Mutating an antibody Fv against desulfoferrodoxin

The target was desulfoferrodoxin: MAKATFYKCNESGDIIVKLAGGSANPACCGKDMVELKANTTDAATEKHVPVVSVDGDVLTATVGEVEHPMLDEHFINFVYVETESGMLVKQLNPGEAPTASFNLNGEKAVAVYEYCNLHGLWVAEL

The starting antibody Fv, numbered sequentially along its heavy (H:) and light (L:) chains, was: VH: EVQLVESGAEVKKPGSSVKVSCKASGDTFSNGATSWVRQAPGQGLEWMGGIFPLFDSTNYAQKFQGRVTITADESTSTAYMELSSLRSEDTAVYYCARGPSVDDKTTYASGGMDVWGQGTTVTVSS VL: QSALTQPASVSGSLGQSVTISCTGSSSDFGRYNRRSWYQQHPGKAPNLMIYDTTRPSGVSNRFSGSKSGNTASLTISGLQAEDEADYYCSSLRNNNRYVFGGGTKLTVL

Predicted structure:
């Protein structure tokens, strides 16, 4: 299964994931969007790499080993779970805990991504 | 309780710079964001930028990019806004404002700019 | 700012209700944008009245906020003389930049 490709518009702050298609780079605000490379920003790994547990069909992700802040100006925007045949995503908001739970419905999770609006994309491979 | 006290009024000539200070008391200064908002006579509110010292994060409104510099001195709990190349249309009241702060027990905070300084009048005249 | 549109003025009589609208584009009021309302009396700093649709502690329950699509609304019920002020909406955009509406002058008749 192909890995998800995430892009950011630095002007608007928009984040997209490309689900299918060729080599065209998406554009926003008159510019090409920037492809996000997971685990490549200079920031605290212990606050950003998701900590994942699976109990039965329930996957719980907490960002991260040291809990990430959830402030209006600095927060985890979403958690994205890649499974063998699909994906699940939950949005998070400032003022909430940096955690998300997913029903896998018999799917096997292979990776968990999170996006921090200041420090970019991070992944825990399972 | 958080309180913000700004520096005194200033009269400046066109082409010079002004640096306004905003001293915070009553909370953990570095663990909250401080914004600068100005208001020209008879005009509306205009966000200029902000700083979040804990994350070494500074953000500016596009209109002021290149002319405004926002800094913080954590040891004195003081934020600064410096506006260069002053023009007569920069005559305004300059406010600092803060949102909720976080600490070891409160890592989730969301609430807008709920504390404001008294405002600093800057007059730019020839 | 052309980003958020408010009426220049509204008026109401003592004891009545008024609603002030604030309209932006989807980029102003996107999924993560938090909308707020501020009251400002002449010569005073602004005061936060509504964060998103929630009333901060200490704000009278006569003030309420709502949102639908690209429009945020501030409703003031039981108008009192001290409600006469300027009212500003704001949005914190996905790019961590704030924007304010142009302001609405409320006159209490």
């Amino acid at each position: 299964m192909a890995k998800a490709t995430f892009y950011k518009c630095n002007e608007s702050g928009d984040i997209i994931v490309k689900l299918a298609g060729g080599s065209a780079n998406p554009a926003c605000c008159g510019k090409d969007m920037v492809e996000l490379k997971a685990n490549t920003t200079d920031a605290a790994t212990e606050k950003h790499v998701p900590v994942v547990s699976v109990d039965g069909d329930v996957l719980t992700a907490t960002v991260g080993e040291v809990e990430h802040p959830m402030l209006d100006e600095h927060f985890i925007n979403f958690v994205y779970v890649e499974t063998e045949s699909g994906m699940l995503v939950k949005q998070l908001n400032p003022g909430e805990a940096p955690t998300a739970s997913f029903n896998l419905n018999g799917e096997k999770a292979v990776a968990v991504y999170e996006y921090c609006n200041l420090h970019g994309l991070w992944v825990a491979e399972l | 309780e958080v309180q913000l006290v700004e520096s005194g009024a200033e009269v400046k000539k066109p082409g010079s710079s002004v640096k306004v200070s905003c001293k915070a008391s009553g909370d953990t200064f570095s663990n909250g964001a401080t914004s600068w908002v100005r208001q020209a006579p008879g005009q509306g509110l205009e966000w200029m930028g902000g700083i979040f010292p804990l994350f070494d994060s500074t953000n500016y409104a596009q209109k002021f990019q290149g002319r405004v510099t926002i800094t913080a001195d954590e040891s004195t709990s003081t934020a600064y806004m410096e506006l260069s190349s002053l023009r007569s249309e920069d005559t305004a009241v300059y406010y600092c404002a803060r949102g909720p702060s976080v600490d070891d027990k409160t890592t989730y905070a969301s609430g807008g700019m709920d504390v404001w300084g008294q405002g600093t009048t800057v007059t730019v005249s020839s | 700012q052309s980003a958020l549109t408010q009426p220049a003025s509204v008026s109401g009589s003592l004891g009545q209700s008024v609603t002030i609208s604030c309209t932006g584009s989807s980029s102003d009021f996107g999924r993560y944008n938090r909308r707020s309302w501020y009251q400002q009396h002449p010569g005073k700093a602004p005061n936060l009245m509504i964060y998103d649709t929630t009333r901060p502690s200490g704000v009278s329950n006569r003030f309420s906020g709502s949102k639908s699509g690209n429009t945020a609304s501030l409703t003031i019920s039981g108008l009192q003389a001290e409600d006469e002020a300027d009212y500003y909406c704001s949005s914190l955009r996905n790019n961590n930049r704030y924007v304010f509406g142009g302001g609405t002058k409320l006159t209490v008749l």

Every structure described here, and every gain, loss or tie in binding, was a computational estimate rather than a measurement.

1. The first round paired H:Asp104Glu with H:Tyr108Ser, both in CDR-H3, and in the prediction they appeared to improve binding. H:Asp104 had made no steady contact, whereas the glutamate formed a salt bridge with target Lys47 and lay against Pro69, presumably thanks to its extra methylene. H:Tyr108 had hydrogen-bonded to target Glu67 and covered Met70 and the stretch from Gly95 to Pro98, while the serine only grazed Leu71. Elsewhere, H:Phe55 and H:Ser57 picked up target Leu118 and H:Thr106 met Leu71, while H:Ala33, H:Phe52 and H:Thr107 lost their respective contacts with Glu73, Leu71 and Glu67. Neither mutation could be credited alone, and both went into the template, the best design so far and the basis for the next round.

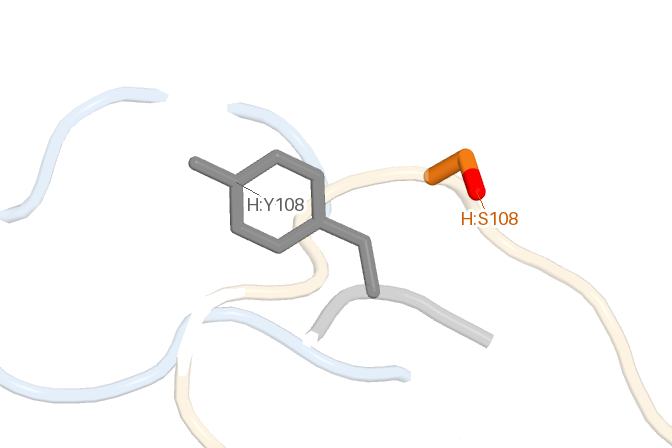
H:Tyr108Ser is shown with the old binder laid onto the new pose, the old side chain gray and the new one orange; target residues, blue in close-ups, are too distant to appear here. Here and below, any dashes link polar atoms that lie close in one sampled model; a bond that most other predictions lack is treated as absent in the text.

2. For H:Glu104Val in CDR-H3 with L:Tyr32Ser in CDR-L1, the predicted outcome was a loss of affinity. The variant could not be placed reliably on the target, so any explanation rested on the template's contacts. Valine could not keep the salt bridge to target Lys47. L:Tyr32 had rested against target Phe75 and Asn77 and hydrogen-bonded to the backbone of Asn77 and Leu92, a span probably beyond a serine. Either loss might have been responsible, and the template stayed as it was.

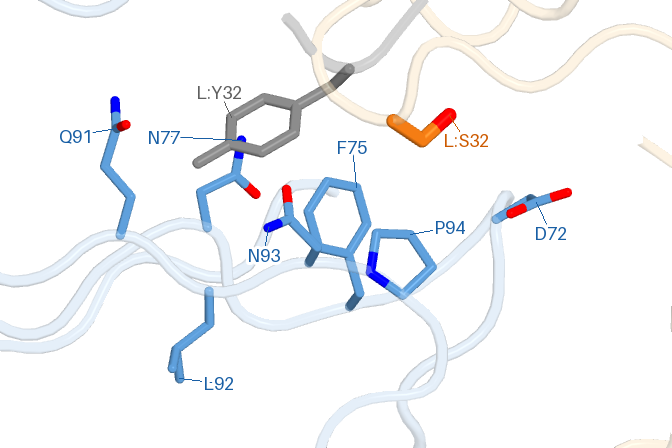
L:Tyr32Ser is shown with target residues including Phe75, Asn77, Gln91 and Leu92.

3. The model said that H:Phe55Lys in CDR-H2 with H:Gly111Arg in CDR-H3 greatly weakened the interface. No dependable pose emerged. H:Phe55 had sat against target Leu71, His74 and Leu118, a largely nonpolar patch likely to suit a ring better than a charged, flexible lysine. H:Gly111 had no steady contact in the template, but an arginine there might have crowded the loop or restricted its backbone. Both mutations were dropped.

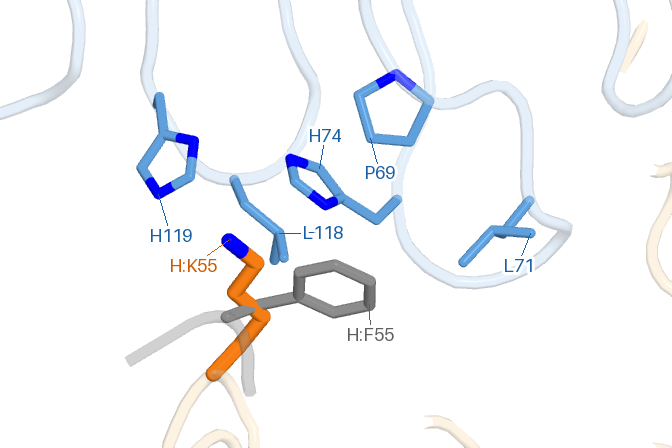
H:Phe55Lys is shown with target Pro69, Leu71, His74, Leu118 and His119.

4. After H:Phe55Tyr alone, the binder was expected to have about the same affinity as the template. The tyrosine met target Leu71, His74 and Leu118, just as the phenylalanine had. In CDR-H3, H:Thr107 gained a contact with target Gly95 as H:Thr106 lost its contact with Leu71. The ring seemed to do the work at this position, with the hydroxyl adding little. The template kept its phenylalanine.

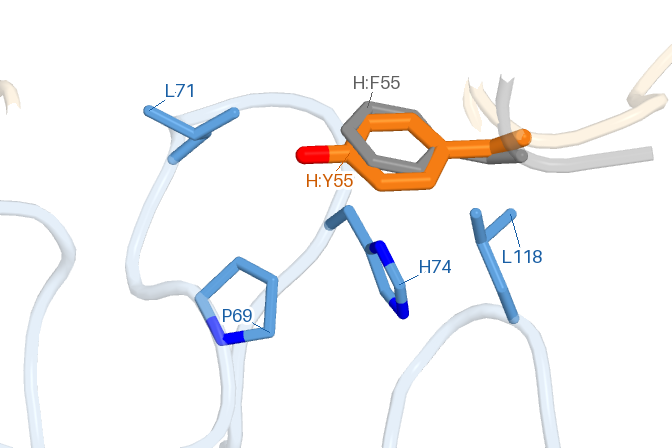
H:Phe55Tyr is shown with target Pro69, Leu71, His74 and Leu118.

5. This round combined H:Thr106Tyr in CDR-H3, L:Tyr51Arg in the framework and L:Asn95Tyr in CDR-L3, and the computed verdict was much worse binding. In the template, H:Thr106 touched target Leu71, L:Tyr51 hydrogen-bonded to Asp72, and L:Asn95 bonded to the backbone of Asn10 and Glu11 while lying against Gly13. Two bulky rings and a new charge could have disturbed any of these contacts, but with no trustworthy structure for the variant, the cause remained open. None was kept.

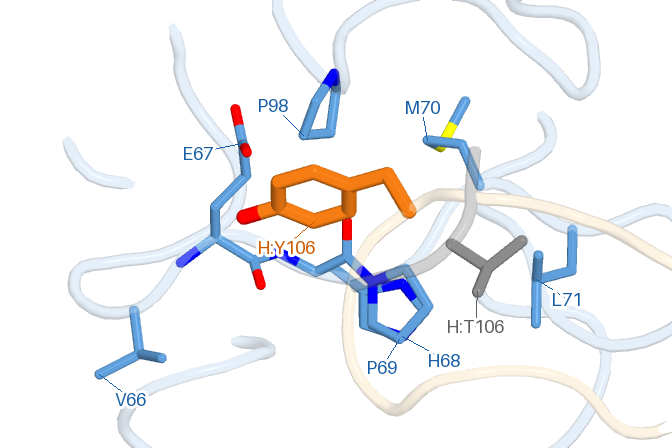
H:Thr106Tyr is shown with the variant laid onto the template's pose, beside target Val66 through Leu71 and Pro98.

6. The next entry, H:Ser57Ile in CDR-H2, was a predicted regression from the template. Serine and isoleucine both contacted target Leu118, but with isoleucine present, the nearby H:Phe55 lost its own contact with that leucine. A nonpolar side chain would ordinarily suit such a partner, so the trouble may have been shape, with the beta-branched isoleucine getting in its neighbour's way. The template was unchanged.

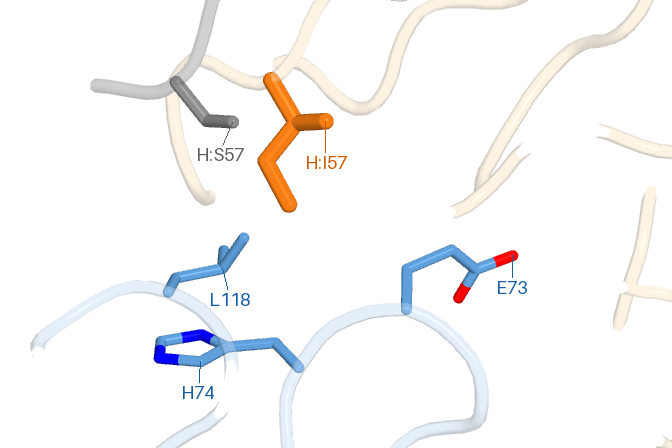
H:Ser57Ile is shown with target Glu73, His74 and Leu118.

7. L:Asn95Asp, in CDR-L3, appeared to impair binding in the model. The asparagine had hydrogen-bonded to the backbone of target Asn10 and Glu11. Aspartate offered nearly the same shape, but it could not donate a side-chain hydrogen bond, and it brought a negative charge close to target Glu11. Either effect was plausible, though the variant's placement was too uncertain to confirm them. The asparagine stayed.

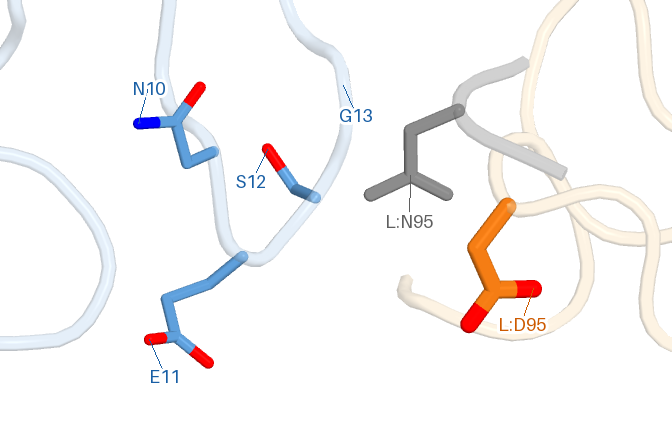
L:Asn95Asp is shown with target Asn10, Glu11, Ser12 and Gly13.

8. For H:Phe55Tyr, H:Thr106Gly and the CDR-L1 mutation L:Arg31Tyr, the predicted outcome was a large loss of affinity. The complex did not settle into a credible arrangement. Since H:Phe55Tyr had been neutral alone, suspicion fell on the other two. Glycine removed the side chain that had touched target Leu71 and may have loosened CDR-H3, while tyrosine might not have reproduced the packing of L:Arg31 against target Gln91 or its hydrogen bond to Asn93. All three were discarded.

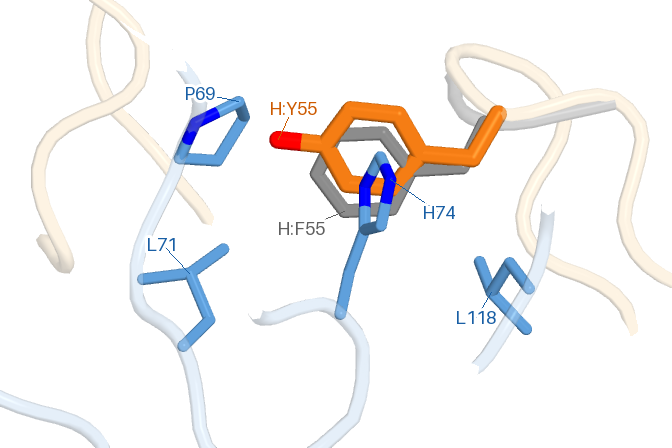
H:Phe55Tyr is shown for this variant beside target Pro69, Leu71, His74 and Leu118.

9. According to the model, L:Asn96Thr with L:Arg97Lys, neighbours in CDR-L3, weakened the interface severely. L:Asn96 had lain against target Glu73 and hydrogen-bonded to its backbone. L:Arg97 had made both a salt bridge with target Glu11 and a hydrogen bond to the backbone of Asn10. The new contacts could not be assigned with confidence, but threonine may have fallen short, and lysine, despite keeping the charge, lacked the broad guanidinium group that could serve two partners at once. The template retained both original residues.

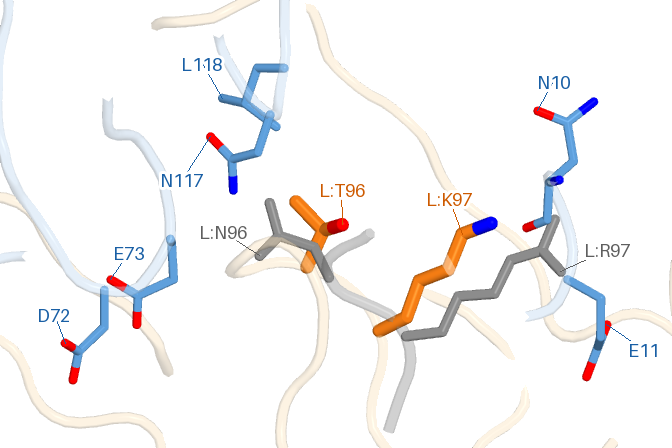
L:Asn96Thr and L:Arg97Lys are shown with the variant laid onto the template's pose, near target residues including Asn10, Glu11 and Glu73.

10. After H:Asp103Tyr and H:Ala109Asn in CDR-H3, together with L:Arg31Thr, the binder's expected affinity fell far below the template's. The two heavy-chain residues had only brushed target Leu71 and Asp72, respectively, so their contacts explained little. A threonine was probably too short to replace L:Arg31 at target Gln91 and Asn93, though larger residues might also have reshaped CDR-H3. There was no reliable pose to decide between these readings, and nothing was carried forward.

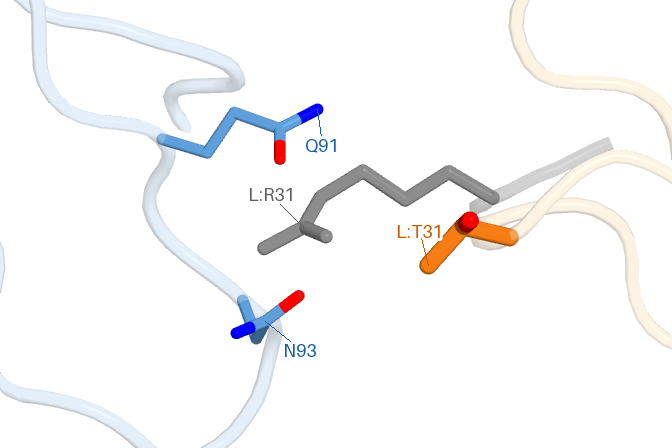
L:Arg31Thr is shown with target Gln91 and Asn93.

11. For H:Ala33Arg, alone in CDR-H1, the computed verdict was improved binding. The alanine had no steady contact in the template, whereas the arginine reached target Glu73 and formed a salt bridge. A long, positive side chain facing an acidic loop was the likely reason for the gain, and it came at a position with no contact to give up. This variant became the template.

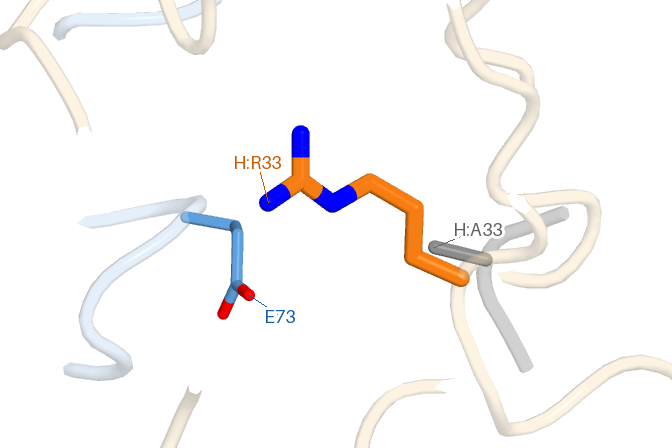
H:Ala33Arg is shown with target Glu73.

12. The entry combining H:Ser57Phe, L:Arg31His and the CDR-L3 mutation L:Leu92Lys was a predicted improvement on the template. H:Phe57 kept the contact with target Leu118 and, unlike the earlier isoleucine, let H:Phe55 keep it too, perhaps because a flat ring fitted better. L:His31 preserved the arginine's packing against target Gln91 and its hydrogen bond to Asn93. L:Lys92 exchanged the leucine's contact with target Glu73 for a hydrogen bond to the backbone of Asp72. Meanwhile, H:Glu104 recovered a contact with target Pro69 that had lapsed, and H:Arg33 lost its salt bridge to Glu73. The gain could not be assigned to any one mutation, and all three entered the template.

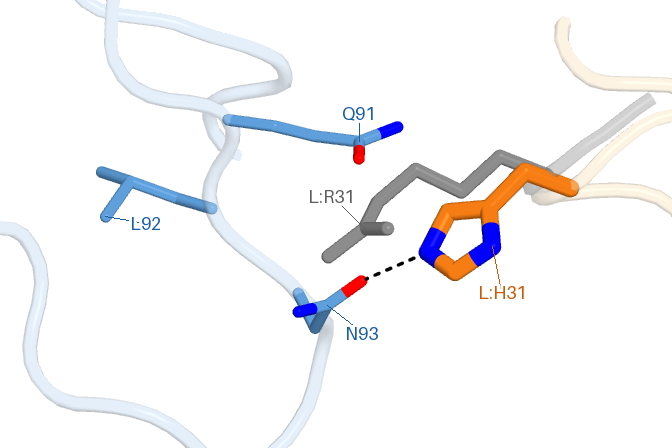
L:Arg31His is shown with target Gln91, Leu92 and Asn93.

13. L:Arg34His, in CDR-L1, appeared to reduce the modelled binding. The arginine had formed a salt bridge with target Asp72, whereas the shorter, mostly uncharged histidine merely rested against it. H:Glu104 also lost its contact with target Pro69, and L:Asn94 its hydrogen bond to the backbone of Gly13. This suggested that the charge pair mattered more than simple contact with the aspartate. The arginine was retained.

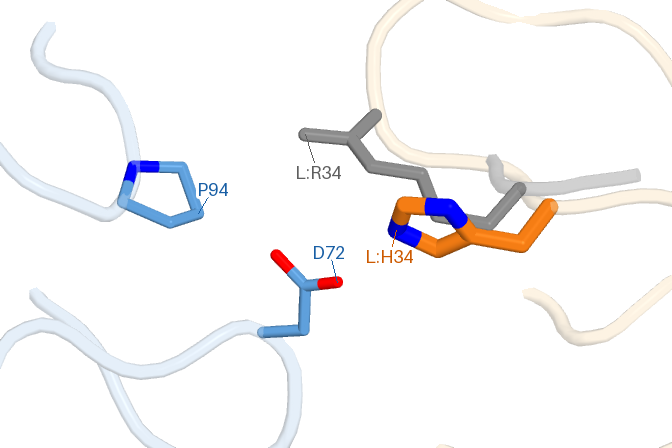
L:Arg34His is shown with target Asp72 and Pro94.

14. For H:Phe57Ser, H:Glu104Asp and L:Lys92Leu, each a return to the starting residue, the predicted outcome was a large loss of affinity. The serine still touched target Leu118, but the aspartate lost the salt bridge to Lys47 and scarcely reached Pro69. The leucine gave up the hydrogen bond to the backbone of target Asp72 and only skimmed Glu73. The lost polar contacts offered a likely explanation, although the three effects could not be separated. The template stood.

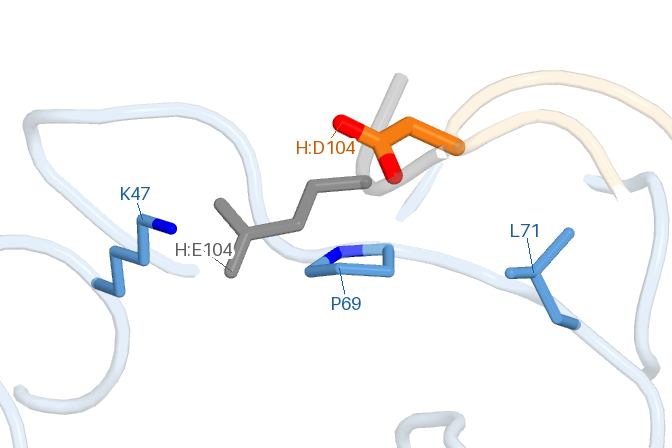
H:Glu104Asp is shown with target Lys47, Pro69 and Leu71.

The best design overall was the one from round 12: VH: EVQLVESGAEVKKPGSSVKVSCKASGDTFSNGRTSWVRQAPGQGLEWMGGIFPLFDFTNYAQKFQGRVTITADESTSTAYMELSSLRSEDTAVYYCARGPSVDEKTTSASGGMDVWGQGTTVTVSS VL: QSALTQPASVSGSLGQSVTISCTGSSSDFGHYNRRSWYQQHPGKAPNLMIYDTTRPSGVSNRFSGSKSGNTASLTISGLQAEDEADYYCSSKRNNNRYVFGGGTKLTVL

It carried H:Ala33Arg, H:Ser57Phe, H:Asp104Glu, H:Tyr108Ser, L:Arg31His and L:Leu92Lys. It was predicted to bind far better than the starting Fv, and its interface was modelled with moderate confidence.

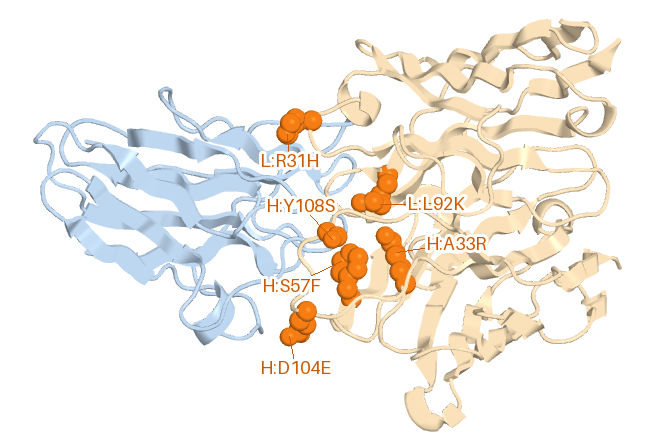
The whole final complex is shown with the target pale blue, the binder pale orange and the side chains that differ from the start as orange spheres.

Against this target, the predictions favored charged side chains long enough to reach their partners: arginine at L:34 for target Asp72, glutamate at H:104 for Lys47, and arginine at L:97 for Glu11. Of these, only the first was tested by a single mutation. Arginine at H:33 also helped on its own, although its bridge to target Glu73 was absent from the final model. On the nonpolar patch around target Leu71, His74 and Leu118, the predictions favored an aromatic ring at H:55, either phenylalanine or tyrosine, and accepted a second ring at H:57.

Along the light chain, they favored hydrogen bonding, much of it to the target's backbone. Tyrosine at L:32 served target Asn77 and Leu92, lysine at L:92 and tyrosine at L:51 served Asp72, and the asparagines at L:94 to L:96 served Asn10, Glu11, Gly13 and Glu73. Either histidine or arginine at L:31 engaged target Gln91 and Asn93.

The mutations to avoid, on the clearest predicted evidence, were isoleucine at H:57, aspartate at L:95 and histidine at L:34. Combinations that removed the ring at H:55 or L:32, shortened H:104, or altered L:96 and L:97 were also disfavored, so even a conservative substitution deserved caution wherever it changed reach, charge or the ability to donate a hydrogen bond.